A tyrosine on a loop, with leucines and acidic side chains for company, marks the binding site on this PRC-barrel domain-containing protein from Hymenobacter.

Target sequence: MEPVINLRRLRDLPDFEVADGYPDVRGWAVRGATGTALGTVSELLVDADAEQVRYLDAQLTGAPEPKRVLLPLHLAVLDAEARSVFIPSLTDAAVVAYPIYAEELLTPAYAAAMRQALGEAL

Starting minibinder, 78 residues: SRRERRDRGLLVPFDFLKSLLPEWSEEELLRKLEEMGIQKKPLRQRRETGRAARGPFHVTLFDFRRFAREYGLPPQYR

The predicted pose of the binder on its target:
Amino acid sequence: MEPVINLRRLRDLPDFEVADGYPDVRGWAVRGATGTALGTVSELLVDADAEQVRYLDAQLTGAPEPKRVLLPLHLAVLDAEARSVFIPSLTDAAVVAYPIYAEELLTPAYAAAMRQALGEAL
Amino acid sequence: SRRERRDRGLLVPFDFLKSLLPEWSEEELLRKLEEMGIQKKPLRQRRETGRAARGPFHVTLFDFRRFAREYGLPPQYR
Repeated sequence: MEPVINLRRLRDLPDFEVADGYPDVRGWAVRGATGTALGTVSELLVDADAEQVRYLDAQLTGAPEPKRVLLPLHLAVLDAEARSVFIPSLTDAAVVAYPIYAEELLTPAYAAAMRQALGEAL
Repeated sequence: SRRERRDRGLLVPFDFLKSLLPEWSEEELLRKLEEMGIQKKPLRQRRETGRAARGPFHVTLFDFRRFAREYGLPPQYR
């Protein structure tokens, strides 16, 4: 059974900061393969056990209503000039299918739904 | 050059580079990046004493292309 992962907001962790020379992407646009803005990054989320930022808390706008989601940092291309986070696998269909994030925990069910929406093999 | 400046402003995830080299272990890839002086760009660092954070990191597109040339990855990556 996969573990439940506790996620902490970077704003709530005074012992941590964005690394020197790395952009703080909060407020940046989220874009998919077409380059169209699909949402905005709201927060950086730390995997409490790993003590590393691993997810972006984002608001996506491509569904009937805006939805709050987690986006995996390990798939993101960051462009400071465009102030944009690109996730090529985040298609319009993926946005519609993407699970709503409503809790501070990353459950195995949420992780599986996220991977399915992004087309990751696991 | 203008291309090089743009390439230094883009951060590509390490996991993408890894996906292009399925026959390489993660440890081997990390060692080769270090040997080439390619800087790992983790999103955060801990202020406490001790260890650098482990986890997802990025490299610049400039360094990604340099690696791709050194190790003969397909031309679209160089």

Every structure and outcome here is computed by comparing modelled interfaces, and none is measured. Each step mutates the baseline, meaning the best design so far. Residues belong to the binder unless marked as the target's.

Problem 1. Classify the effect of p.Asp15Glu on affinity: enhancing, neutral or detrimental?

Solution. Neutral, by prediction, so the baseline stands. Helical Asp15 hydrogen-bonds to target His74 and rests against it. The longer glutamate keeps only the packing, which suggests that the bond contributes little.

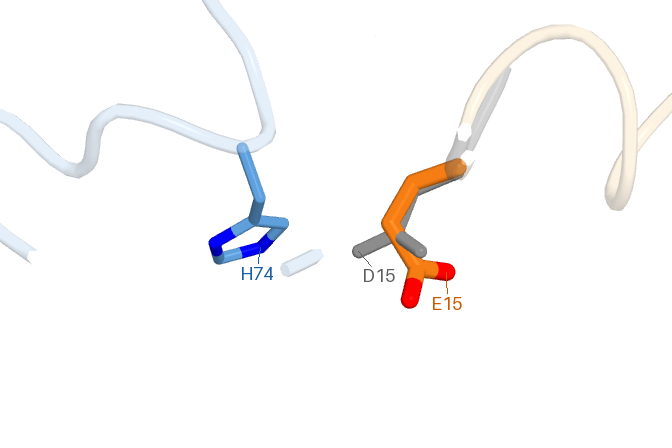
p.Asp15Glu beside target His74, with the old side chain gray, the new one orange and target residues blue. These views use one predicted model apiece and draw its polar contacts as dashes; the text counts only contacts that most of the models share.

Problem 2. Would p.Leu10Phe with p.Leu43Ser disrupt binding?

Solution. Yes, severe disruption is predicted. Strand residue Leu10 lies against target Asp79, while loop residue Leu43 nestles among target Tyr22, Leu44, Val53 and Leu73. Serine seems ill suited to that hydrophobic patch, but the variant cannot be placed reliably, and neither mutation can be blamed alone.

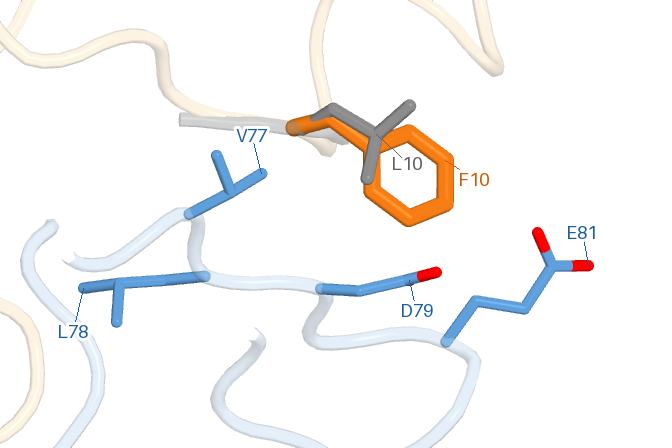
p.Leu10Phe overlaid on the baseline pose, near target Leu78 and Asp79.

Problem 3. If we introduce p.Arg47Trp, should the binder improve?

Solution. No, expect a decline. Loop residue Arg47 makes a salt bridge with target Glu17 and a backbone hydrogen bond with target Asp15. The tryptophan's pose is uncertain, but losing the positive charge is a plausible cause.

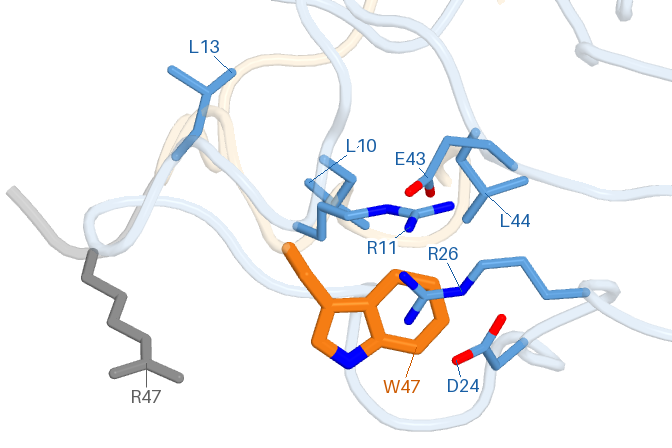
p.Arg47Trp overlaid on the baseline pose, near target Arg11, Asp24 and Arg26.

Problem 4. Does p.Arg47Pro with p.Gly55Arg weaken binding?

Solution. Yes, greatly, in the prediction, and no dependable pose emerges. Proline has neither the charge nor the backbone NH of Arg47. Replacing Gly55, whose backbone bonds to target Gln52, may also strain its loop, so either mutation could be responsible.

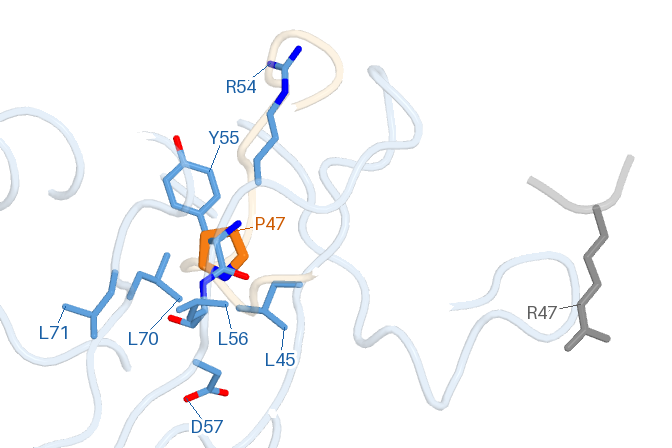
p.Arg47Pro overlaid on the baseline pose, near target Arg54, Tyr55 and Leu56.

Problem 5. Is p.Arg54Ser enhancing, neutral or detrimental?

Solution. Enhancing, as modelled, and it enters the baseline. The loop backbone at Arg54 hydrogen-bonds to target Gln52, whereas serine only grazes that residue. These contacts do not explain the gain.

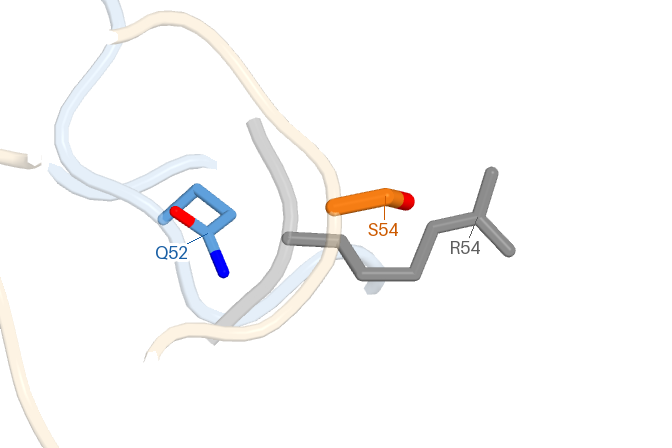
p.Arg54Ser beside target Gln52.

Problem 6. Would p.Pro13Asn disrupt binding?

Solution. Yes, predicted binding falls sharply. Strand residue Pro13 fits against target His74, Leu75, Ala76 and Val77. Asparagine yields no trustworthy pose; this largely nonpolar stretch may favor the compact, rigid ring.

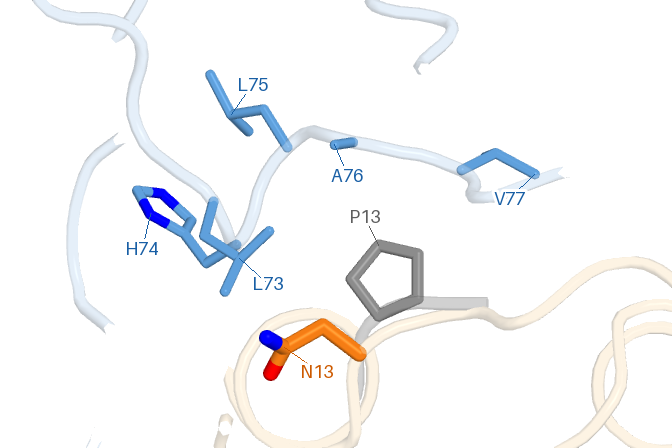
p.Pro13Asn beside target Leu73 through Val77.

Problem 7. Should we expect p.Leu43Gln to improve the binder?

Solution. No, a decline is expected. In this baseline Leu43 leans on target Leu73. Glutamine's placement is unresolved, but its amide probably pays a price for leaving water to meet a hydrophobic surface.

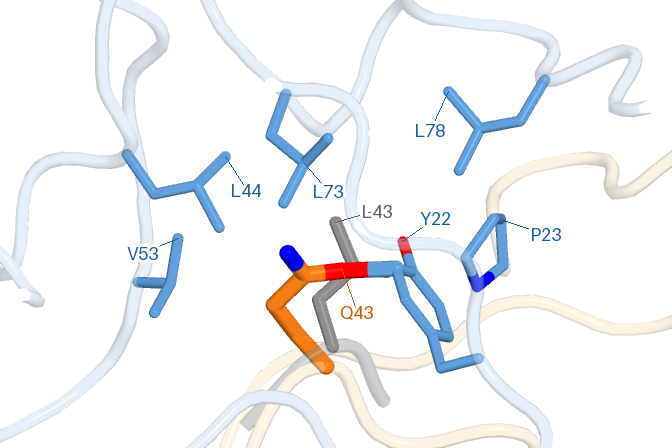
p.Leu43Gln among target Tyr22, Leu44, Val53 and Leu73.

Problem 8. Does p.Pro13Ile with p.Lys41Met weaken binding?

Solution. Yes, the computed loss is large, and the pose is unclear. Isoleucine removes the ring facing target His74 through Val77, while methionine replaces a loop lysine lying on target Tyr22. Step 6 makes the lost proline a suspect without clearing the methionine.

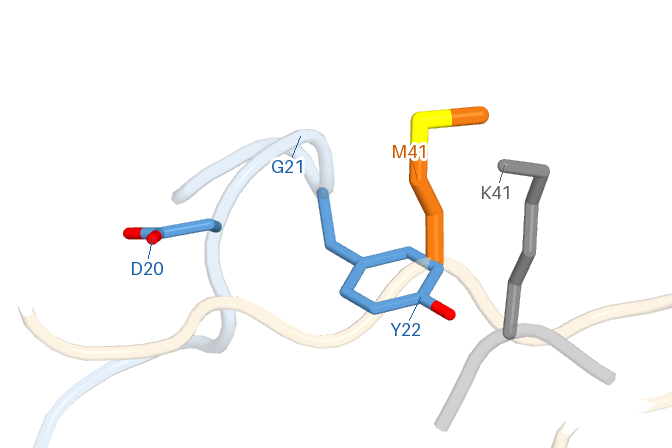
p.Lys41Met overlaid on the baseline pose, near target Asp20, Gly21 and Tyr22.

Problem 9. Classify p.Arg46Tyr with p.Ala53Asn: enhancing, neutral or detrimental?

Solution. Strongly detrimental, by prediction. Strand residue Arg46 rests on target Phe16 and pairs with target Glu51, while loop residue Ala53 just brushes target Gln52. Tyrosine cannot keep the salt bridge, though two mutations and an unreliable pose leave the cause open.

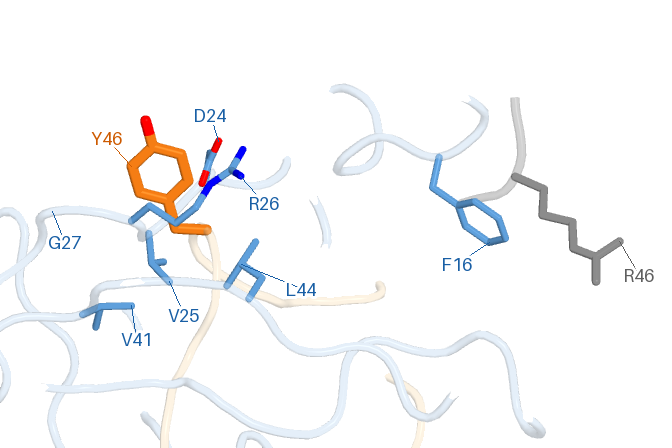
p.Arg46Tyr overlaid on the baseline pose, near target Phe16, Asp24 and Arg26.

Problem 10. Would p.Pro42Met with p.Ala53Ser disrupt binding?

Solution. No, modelled binding looks undisturbed, and the baseline stays. Where loop residue Pro42 hardly reaches the target, methionine meets target Tyr22 and Val53 and makes a backbone bond with target Ala19. Ser53 hydrogen-bonds to target Gln52. However, the pose shifts, costing Pro13 some packing and Arg47 its salt bridge, so gains and losses may cancel.

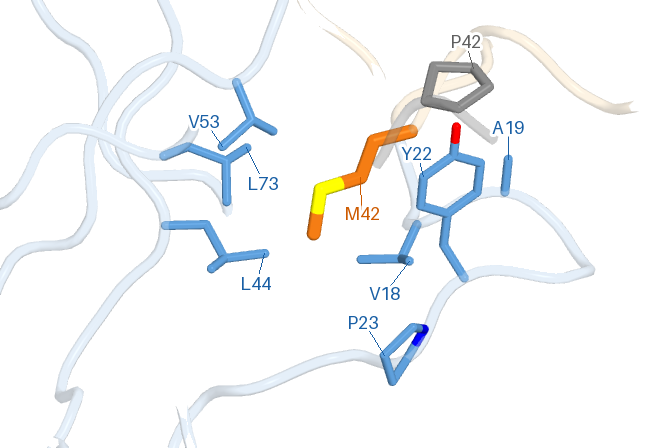
p.Pro42Met beside target Ala19, Tyr22 and Val53.

Problem 11. If we introduce p.Leu10Arg, should the binder improve?

Solution. No, expect it to worsen. Arginine keeps leucine's packing against target Asp79 and adds a salt bridge, while Gly9 gains a backbone bond to target Ala80. These apparently favorable contacts leave the decline unexplained.

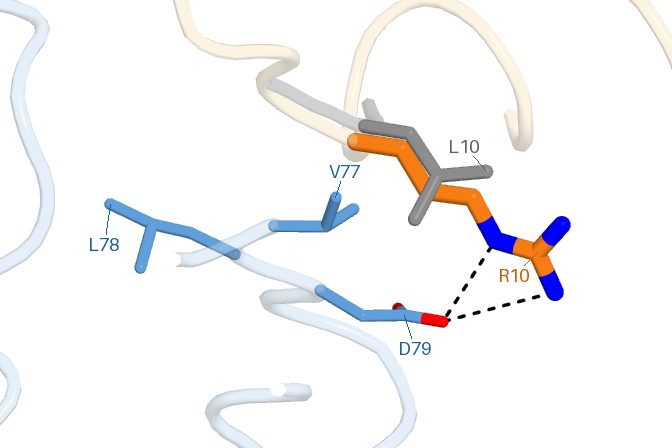
p.Leu10Arg beside target Val77, Leu78 and Asp79.

Problem 12. Does p.Leu11Val weaken binding?

Solution. Yes, a steep drop is predicted. Strand residue Leu11 contacts target Pro23 and Leu78, pairing backbones with the latter. Valine gives no firm pose; being shorter and branched nearer the backbone, it may fail to reach both.

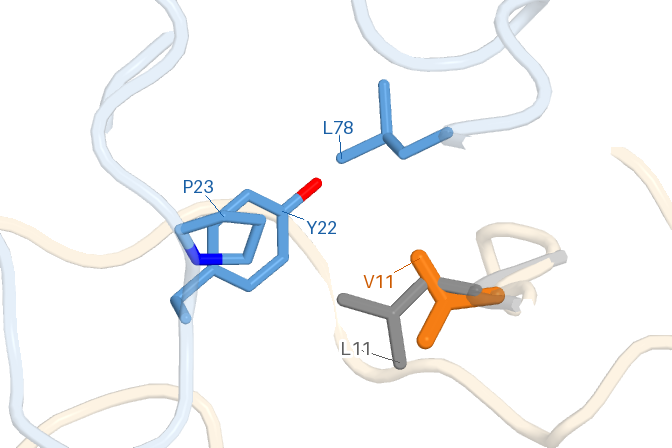
p.Leu11Val beside target Tyr22, Pro23 and Leu78.

Problem 13. Is p.Gln45Arg enhancing, neutral or detrimental?

Solution. Strongly enhancing, as computed, and it joins Ser54 in the baseline. Strand residue Gln45 pairs backbones with target Glu17 and touches target Ala19. Arginine holds no consistent contact in the new model, so contacts cannot account for the gain. Attraction to this acidic stretch of the target is one possibility.

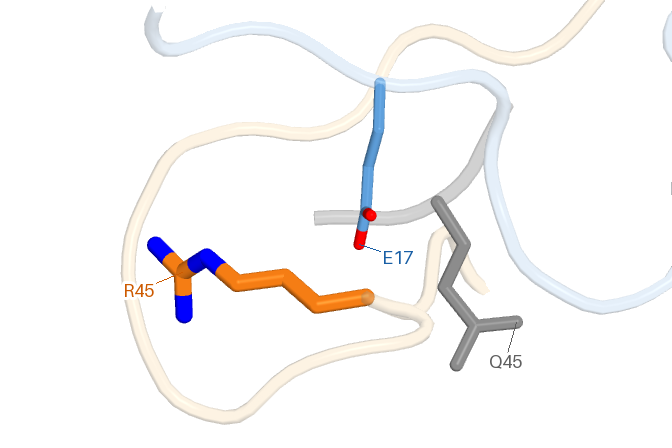
p.Gln45Arg near target Glu17, with the old binder overlaid on the new pose.

Problem 14. Would p.Arg47Val disrupt binding?

Solution. Yes, predicted binding suffers badly, with no credible pose. Valine cannot replace the salt bridge from Arg47 to target Glu17. Since bulky tryptophan also loses ground, charge and reach probably matter more than volume.

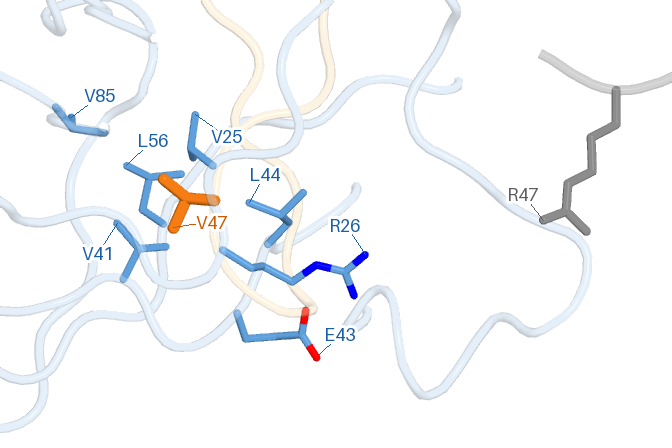
p.Arg47Val overlaid on the baseline pose, near target Val25, Arg26 and Glu43.

Problem 15. Should we expect p.Arg44Leu to improve the binder?

Solution. No, expect little change, and it is not kept at this step. Strand residue Arg44 lies against target Asp20 and bonds to its backbone. Leucine instead meets target Leu10, Phe16, Val46, Gln52 and Val53 in a shifted pose. Arg51 and Ala53 lose backbone bonds to target Glu17, perhaps offsetting the new packing.

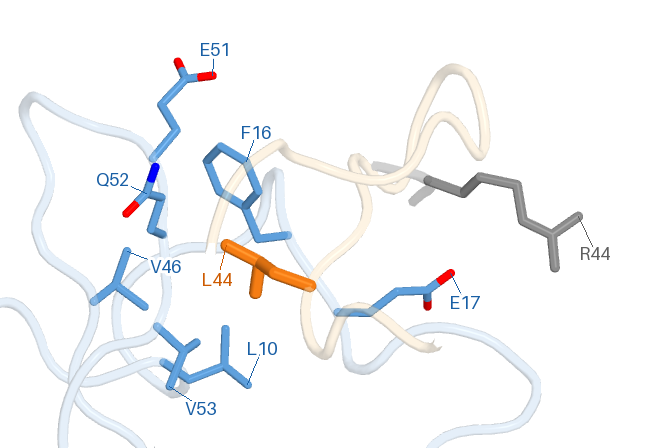
p.Arg44Leu near target Phe16, Val46 and Val53, with the old binder overlaid on the new pose.

Problem 16. Does p.Pro56Leu weaken binding?

Solution. Yes, drastically, according to the prediction. Pro56 sits against target Leu73 and His74. Leucine is also nonpolar yet leaves the pose in doubt, hinting that proline's ring helps shape this loop.

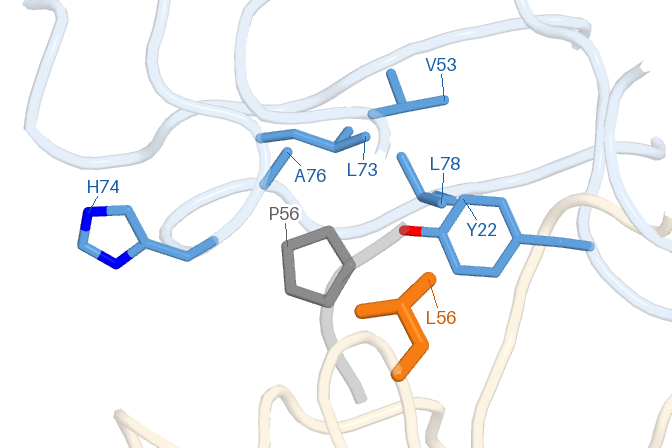
p.Pro56Leu overlaid on the baseline pose, near target Leu73 and His74.

Problem 17. Classify p.Leu10Ala with p.Arg47Ala: enhancing, neutral or detrimental?

Solution. Highly detrimental, as modelled. Ala10 only skims target Leu78 and Asp79, and Ala47 gives up the salt bridge to target Glu17 with no lasting contact in return. This fits the other losses at position 47, though both truncations may contribute.

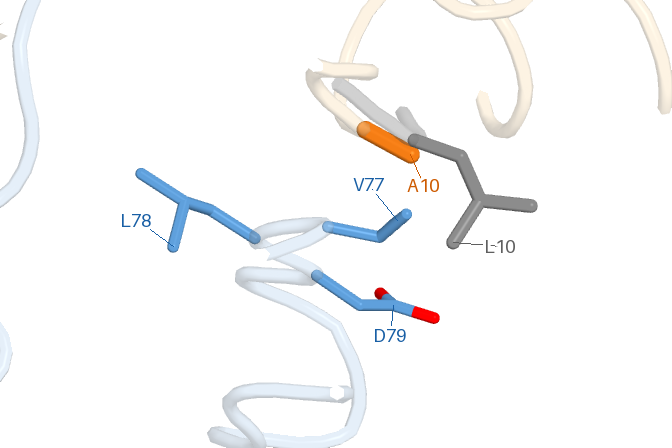
p.Leu10Ala beside target Val77, Leu78 and Asp79.

Problem 18. Would p.Leu10Ile with p.Arg44Leu disrupt binding?

Solution. No, the pair enhances predicted binding, and both enter the baseline. Ile10 stays against target Asp79, while position 44 trades target Asp20 for target Phe16, Val46, Gln52 and Val53. The pose shifts, again shedding the backbone bonds of Arg51 and Ala53, but Arg6 gains a salt bridge to target Glu81 and Gly9 a backbone bond to target Ala80.

Because p.Arg44Leu alone is neutral, isoleucine appears to tip the balance, perhaps through its preference for strands. Whether it helps without Leu44 is untested.

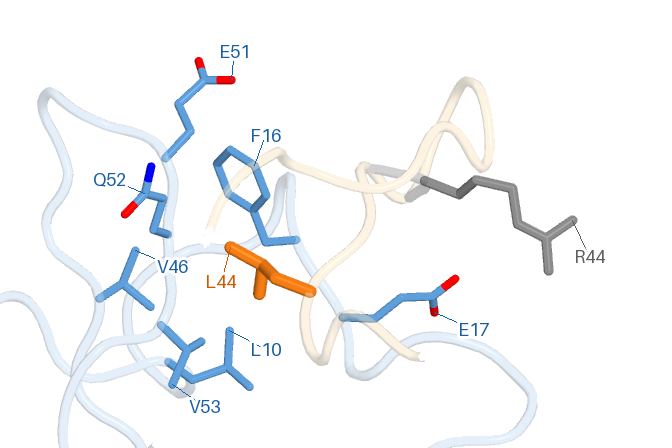
p.Arg44Leu near target Phe16, Val46, Gln52 and Val53, with the old binder overlaid on the new pose.

Problem 19. If we introduce p.Ser54Thr, should the binder improve?

Solution. No, expect no meaningful change, so serine stays. Ser54 grazes target Gln52, and threonine only brushes target Ala50, Glu51 and Gln52. Its extra methyl group seems to find little to hold.

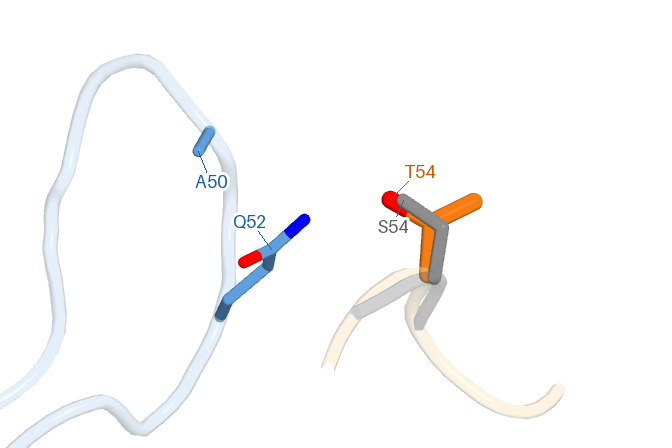
p.Ser54Thr beside target Ala50 and Gln52.

The best design of the series carries p.Leu10Ile, p.Arg44Leu, p.Gln45Arg and p.Arg54Ser. It ranks far above the start, and its interface is predicted with confidence.

Best sequence: SRRERRDRGILVPFDFLKSLLPEWSEEELLRKLEEMGIQKKPLLRRRETGRAASGPFHVTLFDFRRFAREYGLPPQYR

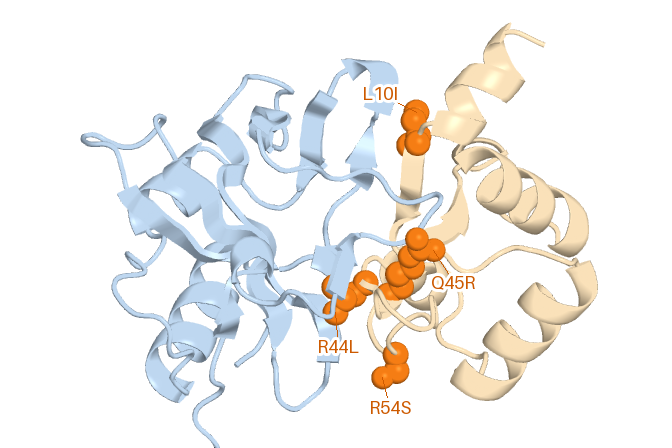
The whole final complex, with the target pale blue, the binder pale orange and side chains that differ from the start as orange spheres.

The predictions favor a binder that combines fitted nonpolar side chains with backbone pairing. Leucine at 11 covers target Tyr22, Pro23 and Leu78, and leucine at 43 fills the patch around target Tyr22, Val53 and Leu73. Proline is preferred at 13 and 56. Isoleucine at 10 is favored together with leucine at 44, which faces target Phe16 and Val46.

They also favor positive charge along the target's acidic edge. In the best model, Arg45 forms salt bridges with target Glu17 and Asp20, Arg46 with target Glu51, and Arg47 with target Glu17; single mutations support the arginines at 45 and 47. At 54, a small serine or threonine suffices.

The predictions argue against removing the charge at 47, shortening Leu11, making position 43 polar or replacing Pro13 or Pro56. They also disfavor arginine at 10, where a new salt bridge comes with a poorer design.